Side-chain replacements in a minibinder for HxlR

HxlR is a bacterial transcriptional activator of the helix-turn-helix type. The site considered here spans helices, strands and loops, and it mixes arginines and lysines with nonpolar patches of proline, valine and phenylalanine.

Target sequence: MSKAKQSISCCPPQAASASEETYCPVEATINLIGGKYKSLILWKLAHNTLRFSQLRREVPGATPKMLTQQLRELETHGLIRRKVFPVVPPKVEYSLTAFGHSLKPVLEAMYTWGTGYLHTQGLEVNCSMEPFAEEDEAEIA

Starting minibinder, 83 residues: SDLYEELMRLVREARRRAGEEIDVEEILEEIFEIIEQRGGNIDEDQLDDMYGAYADLFAEAEDKEEKIRVLENFVRVFMKLIQ

The two are predicted to dock like this:
Amino acid sequence: MSKAKQSISCCPPQAASASEETYCPVEATINLIGGKYKSLILWKLAHNTLRFSQLRREVPGATPKMLTQQLRELETHGLIRRKVFPVVPPKVEYSLTAFGHSLKPVLEAMYTWGTGYLHTQGLEVNCSMEPFAEEDEAEIA
Amino acid sequence: SDLYEELMRLVREARRRAGEEIDVEEILEEIFEIIEQRGGNIDEDQLDDMYGAYADLFAEAEDKEEKIRVLENFVRVFMKLIQ
Repeated sequence: MSKAKQSISCCPPQAASASEETYCPVEATINLIGGKYKSLILWKLAHNTLRFSQLRREVPGATPKMLTQQLRELETHGLIRRKVFPVVPPKVEYSLTAFGHSLKPVLEAMYTWGTGYLHTQGLEVNCSMEPFAEEDEAEIA
Repeated sequence: SDLYEELMRLVREARRRAGEEIDVEEILEEIFEIIEQRGGNIDEDQLDDMYGAYADLFAEAEDKEEKIRVLENFVRVFMKLIQ
């Protein structure tokens, strides 16, 4: 039961492995949004509530298995929620929680920095992530 | 042959091996792949939404018997959708 007694995670963990790595803030953030597709999923859900088929189109590099696993991990961490519709076949929609929305400034900073990096490499931005402009453009309404 | 018979064979095999080394999620993936390759008449978005929903039901199932019932429902609903 090594480091489980530190129980710093937001969920009641098993005693086995919720561990010592959670103490570094940058590492903790990477553990939440790192991996193959999590940041892209979070970005897309910050714009819209999406069904699984829509996420498949928005995250085209992910297999169905990868996508369900990534979504499950994001849900376990409290970043997204599922809404189940009582129909046949069952339908599920995904959206950000308030906690998930709190990551928006982090994702924006990564986008801004990455854009500058690509320009130094002589590359154009080629991605489906649309900027979050609602708050900065609110004065237009 | 029968797509239904092949899919239900996988479900029955999962039931026979219940509790052992079986990974019920792997069986769902195998069924999904078979449907993707041979199902033909189902809309891709509908199949994707169905997979996502049933994968979530698997994750939420409390025991192996419930997981196997989810497999059966997945196959049954799919077969109804293609006629």

All structures and outcomes described here are computed predictions, and none has been measured.

The starting binder meets the target mainly through its third helix. There, Asp45, Asp48 and Asp49 form salt bridges with target Arg57, Arg56 and Arg51, respectively, while binder Asp56 and Glu60 pair with target Arg82. Binder Tyr51 lies against target Phe52, Pro64 and Thr68, and binder Met50, Ala53, Tyr54, Val77 and Leu81 cover the target loop bearing Pro89 and Pro90. Each round makes replacements in the template, the best design so far, and is judged against it.

Round 1 introduces p.Ala55Ser and p.Asp56Ala in the third helix, and the variant is predicted to bind better. Binder residue 56 gives up its salt bridge to target Arg82 and its hydrogen bond to target Tyr94, though it still rests against the arginine. Binder Ser55 only grazes target Thr68, where alanine sat more closely. Meanwhile, binder Ala53 and Leu57 reach target Lys91 and Val84, so closer packing may outweigh the lost polar bonds. This variant becomes the template.

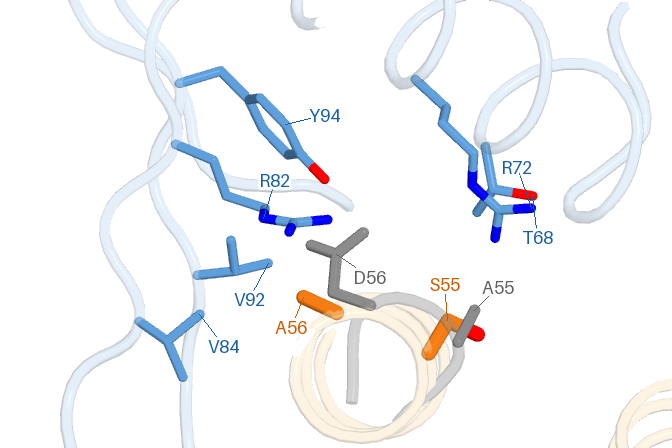
The sites of p.Ala55Ser and p.Asp56Ala near target Thr68, Arg82 and Tyr94, with old side chains gray, new ones orange and target residues blue. Only one of the repeated predictions is pictured each time, with dashes for its possible hydrogen bonds; the description keeps to bonds found in a majority of the models.

Round 2 tries p.Ala53Val and p.Leu81Met, and predicted binding is much worse. Binder Val53 keeps alanine's contacts with target Pro90 and Lys91 and adds Val92, while binder Met81 reaches target Pro89. However, binder Val77 leaves target Val88 and Pro89, and binder Leu57 leaves target Val84. Added bulk may shift the loop's seating at the expense of neighboring contacts. Neither replacement is kept.

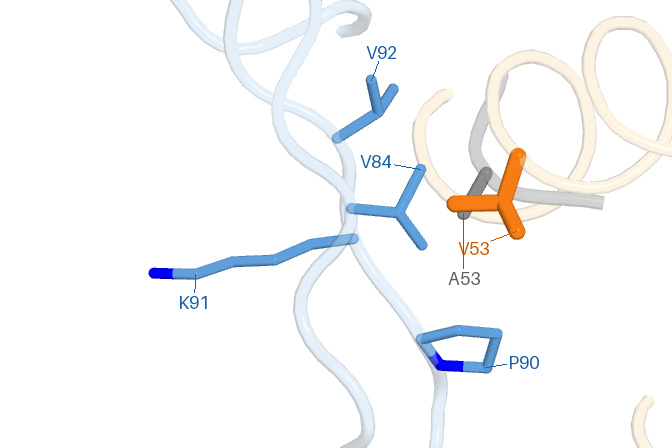
Binder p.Ala53Val beside target Pro90, Lys91 and Val92.

With p.Glu25Gln, p.Glu29Arg and p.Val77Ile, the design in round 3 is predicted to bind worse. In the binder's second helix, neutral Gln25 loses the salt bridge to target Arg72, and Arg29 puts a positive charge beside target Lys65. Binder Ile77 meets target Val88 and Pro89 as valine did. A poorer match of charges is a plausible cause, and the template stands.

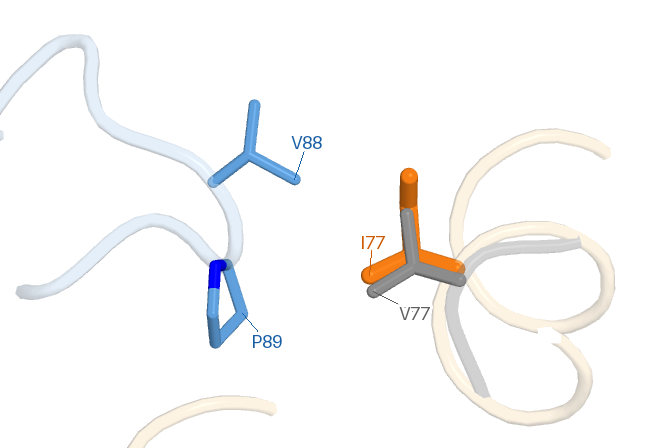
Binder p.Val77Ile with target Val88 and Pro89.

Round 4 combines p.Glu21Asn, p.Ala56Ile and p.Ala59Tyr, giving a design predicted to bind better. Binder Ile56 stays against target Arg82 and extends to Val92, a natural partner for a branched hydrocarbon. Binder Tyr59 lies against target Thr68 and Arg72, where alanine hardly reached the surface. The binder's loop residue 21 has no lasting contact before or after. Elsewhere, binder Ser55 gains a hydrogen bond to target Thr68, although binder Glu25 loses its salt bridge, Leu57 loses its contact and Glu60 approaches the like charge of target Glu75. Fuller packing probably explains the gain, but no single replacement can be credited. All three enter the template.

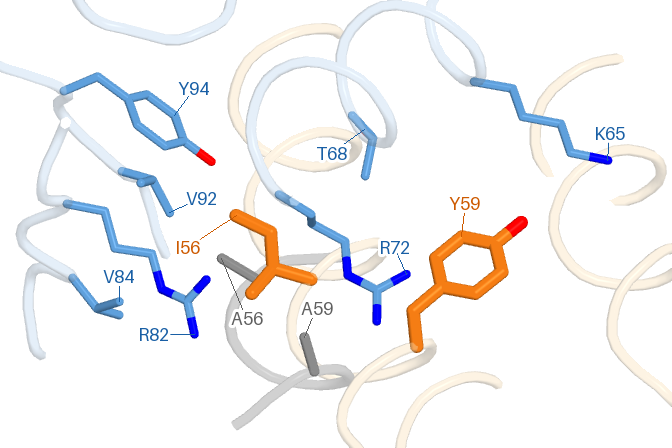
Binder p.Ala56Ile and p.Ala59Tyr among target Thr68, Arg72, Arg82 and Val92.

In round 5, p.Phe32Leu, p.Met50Tyr and p.Gly52Trp yield a variant predicted to bind far worse. No reliable arrangement of the complex emerges, so its contacts cannot be read. In the template, binder Phe32 and Met50 cover target Pro64 and Pro89, and binder Gly52 just brushes target Phe52 and Val92. Tryptophan may well not fit where glycine already reaches the target. The variant is set aside.

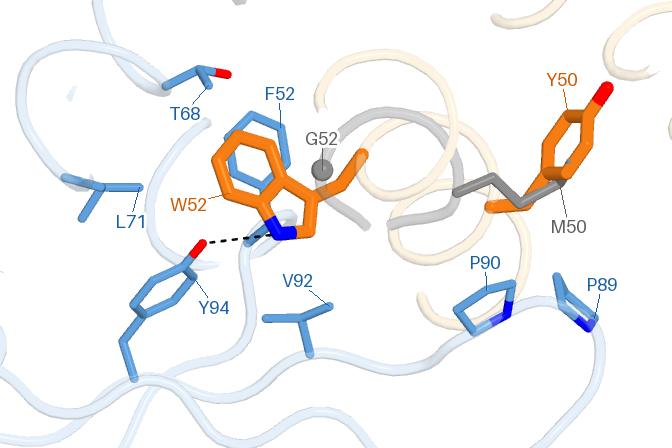
Binder p.Gly52Trp and p.Met50Tyr with target Phe52, Pro89, Pro90 and Val92.

Round 6 pairs p.Glu60Leu with p.Leu81Ala, and the result is predicted to bind much worse. Binder Leu60 removes the likely repulsion from target Glu75 but also the salt bridge to target Arg82, and binder Ala81 falls short of target Pro89. The hydrogen bond from binder Ser55 disappears too, as does the contact of binder Ile56 with target Val92. Any relief from repulsion seems too small to repay these losses, and the template is retained.

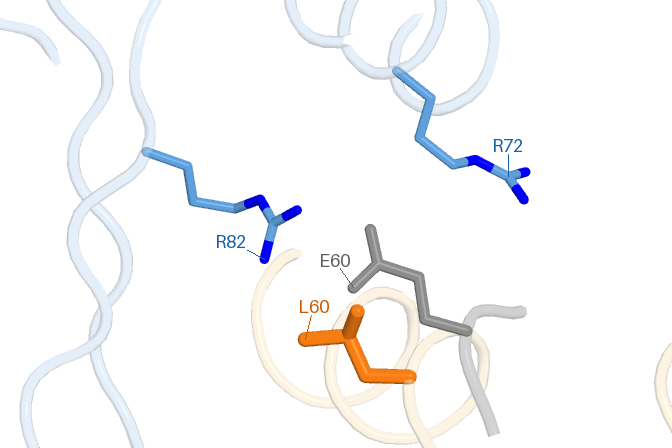
Binder p.Glu60Leu near target Arg72 and Arg82.

The replacements in round 7 are p.Phe32Leu and p.Val77Tyr, and predicted binding falls sharply. Binder Leu32 still meets target Pro64, but binder Tyr77, in the fourth helix, holds target Val88 without Pro89. Binder Ala53 also parts from target Lys91, and binder Ser55 loses its hydrogen bond. The large ring may sit badly against the loop, although the smaller side chain at 32 could share the blame. Both are discarded.

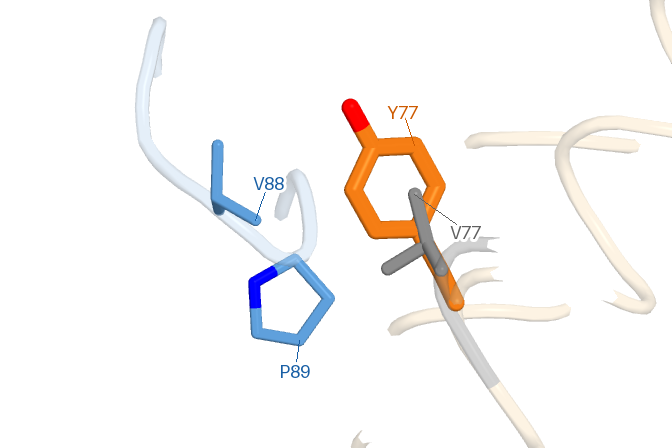
Binder p.Val77Tyr next to target Val88 and Pro89.

Round 8 makes p.Met50Asp and p.Leu81Phe, and this design is predicted to bind worse. Binder Asp50 remains against target Pro89, whose nonpolar ring offers a carboxylate no partner, and binder Phe81 loses leucine's hold on that proline. New salt bridges from binder Asp23 and Glu25 to target Lys65 and Arg72 apparently do not compensate for a poorer loop fit and the loss of binder Ser55's hydrogen bond. The template is unchanged.

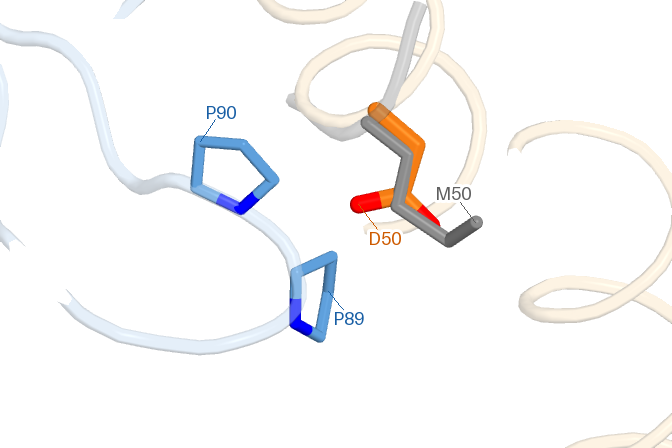
Binder p.Met50Asp beside target Pro89 and Pro90.

Round 9 brings together p.Tyr51Lys, p.Ala53Ser and p.Glu60Leu. The variant is predicted to bind far worse and is dropped. It cannot be placed on the target with confidence, so any explanation rests on the old contacts. The binder loses the aromatic ring that met target Phe52 and Pro64, gains a hydroxyl where it faced target Pro90, and lacks the carboxylate that paired with target Arg82. Any of these could contribute.

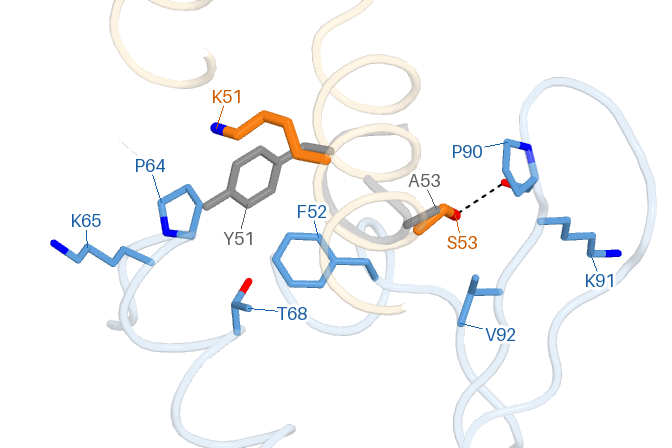
Binder p.Ala53Ser and p.Tyr51Lys with target Phe52, Pro64, Pro90 and Lys91.

After p.Glu60Lys and p.Val77Lys in round 10, the design is predicted to bind much worse. Neither lysine finds a lasting partner, so the salt bridge to target Arg82 and valine's cover of target Val88 and Pro89 both vanish. Positive side chains seem ill suited to an arginine and a nonpolar loop alike. The template stays.

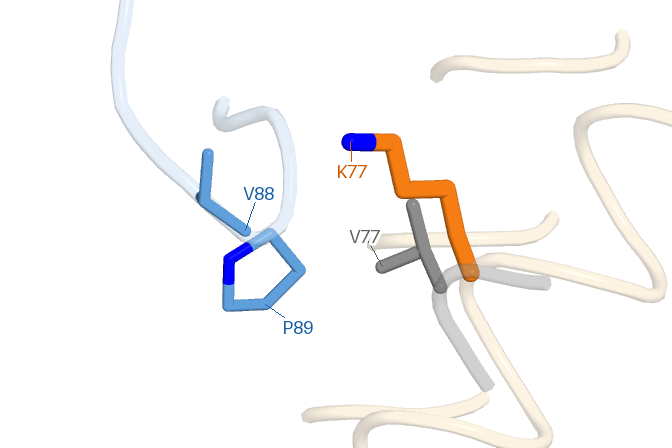
Binder p.Val77Lys near target Val88 and Pro89.

Round 11 applies p.Asp48Met, p.Asp49Tyr and p.Glu60Trp, and predicted binding is again far worse, with no dependable model of the complex. The original carboxylates pair with target Arg56, Arg51 and Arg82, and binder Asp49 also forms hydrogen bonds with the backbone and side chain of target Ser53. Bulky neutral residues presumably cannot reproduce this network. None is carried forward.

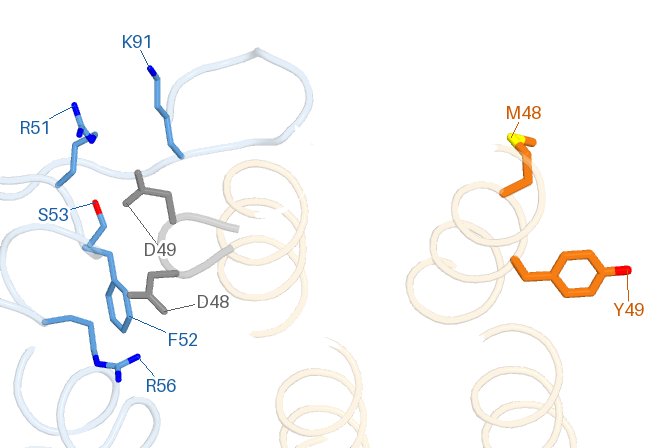
Binder p.Asp49Tyr and p.Asp48Met, laid onto the earlier design's pose, near target Arg51, Ser53 and Arg56.

Round 12 tests p.Ser55Thr with p.Leu81Lys, a combination predicted to bind worse. Binder Thr55 keeps a hydroxyl but only skims target Thr68, without the hydrogen bond, perhaps because branching restricts its orientation in a helix. Binder Lys81 still lies against target Pro89, though it brings a charge to a nonpolar contact. The template is kept.

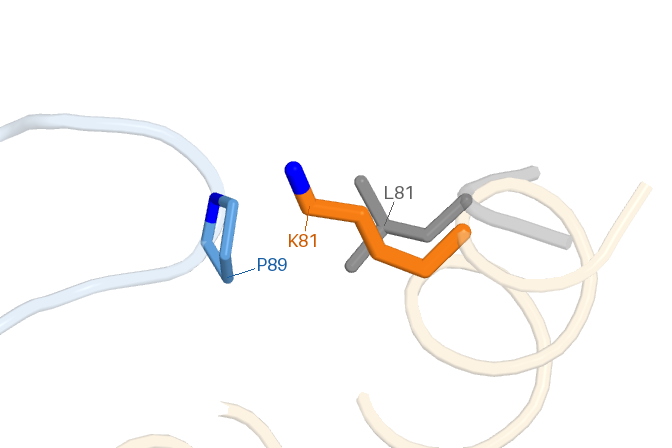
Binder p.Leu81Lys with target Pro89.

The round 13 variant carries p.Asp45Tyr, p.Ser55Gln and p.Leu81Asp, and is predicted to bind much worse. Binder Tyr45 touches target Ser53 and Arg57 without aspartate's salt bridge, binder Gln55 touches target Thr68 without serine's hydrogen bond, and binder Asp81 scarcely reaches target Pro89. Binder Glu44 and Asp48 take up the pairing with target Arg57, but that appears insufficient. These replacements are rejected.

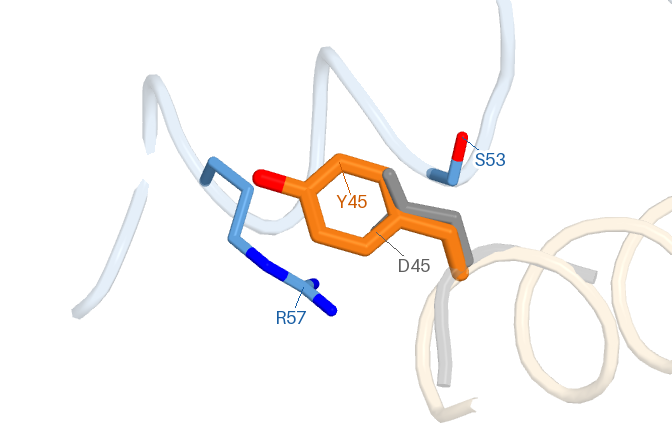
Binder p.Asp45Tyr beside target Ser53 and Arg57.

In round 14, p.Ser55Gly and p.Glu60Lys make predicted binding far worse. Neither position keeps a stable contact, which removes the hydrogen bond to target Thr68 and the salt bridge to target Arg82. Binder Val77 also slips from target Val88. Glycine may loosen the third helix, and lysine may be repelled by the nearby arginines. The template remains in place.

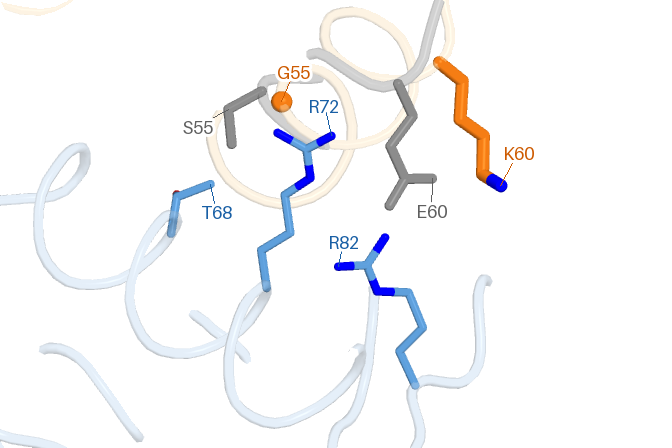
Binder p.Glu60Lys and p.Ser55Gly near target Thr68, Arg72 and Arg82.

Round 15 introduces p.Tyr51Phe and p.Gly52Ala, and the design is predicted to bind much worse. Binder Phe51 keeps target Pro64 but trades target Phe52 for Lys65 and Thr68, while binder Ala52 now presses on target Phe52. Binder Asp49, Ala53 and Ser55 each lose some contact. Removing a hydroxyl and adding a methyl group seem enough to unseat the helix, though their effects cannot be separated. Neither is adopted.

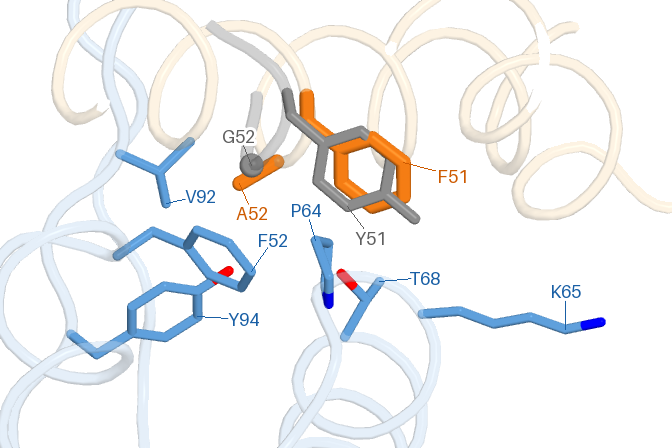
Binder p.Tyr51Phe and p.Gly52Ala among target Phe52, Pro64, Lys65 and Thr68.

Round 16 places p.Glu25Asp and p.Ile27Ser in the second helix, and the variant is predicted to bind better. Neither position touches the target steadily before or after, so direct contacts do not explain the gain. Elsewhere, binder Glu36 and Glu60 gain salt bridges to target Arg56 and Arg72, and binder Ser55 settles against target Thr68, which suggests a small adjustment of the helices. Both replacements are kept.

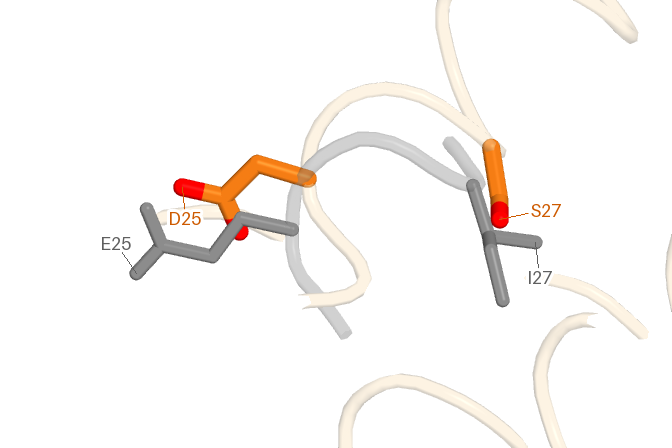
Binder p.Glu25Asp and p.Ile27Ser, with no target residue close enough to be drawn.

The round 16 design is the best overall and is predicted to bind far better than the start, with a confidently modelled interface. Its net replacements are p.Glu21Asn, p.Glu25Asp, p.Ile27Ser, p.Ala55Ser, p.Asp56Ile and p.Ala59Tyr.

Final sequence: SDLYEELMRLVREARRRAGENIDVDESLEEIFEIIEQRGGNIDEDQLDDMYGAYSILFYEAEDKEEKIRVLENFVRVFMKLIQ

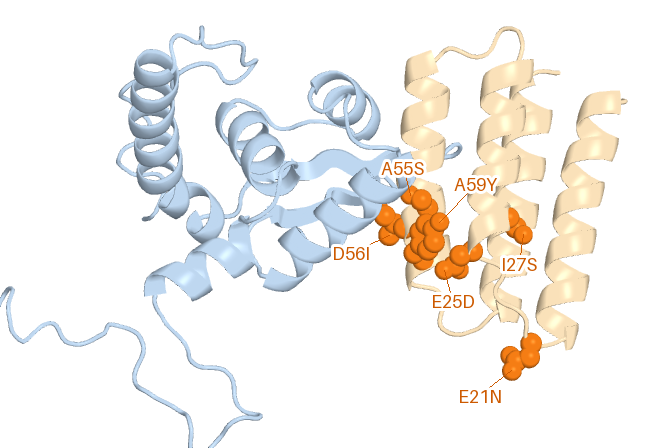
The final complex, with the target pale blue, the binder pale orange and side chains that differ from the start as orange spheres.

Because replacements always come in groups, the needs of individual positions are inferences. The predictions favor a binder that answers the target's arginines with carboxylates: binder Glu36, Asp45, Asp48 and Asp49 around target Arg51, Arg56 and Arg57, and binder Glu60 between target Arg72 and Arg82. Not every acid is needed, since binder position 56 does well with isoleucine. At the center of the binder's face they favor Tyr51 against target Phe52 and Pro64, glycine at 52, serine at 55 to bond with target Thr68, and tyrosine at 59 along target Arg72. The target loop from Val88 to Pro90 is best met by the binder's Met50, Ala53, Val77 and Leu81, nonpolar side chains of fitting size, alongside its unvaried Tyr54. The predictions disfavor positive charges facing the basic surface, charges of either sign against that loop, and extra bulk at binder positions 52, 53 and 77.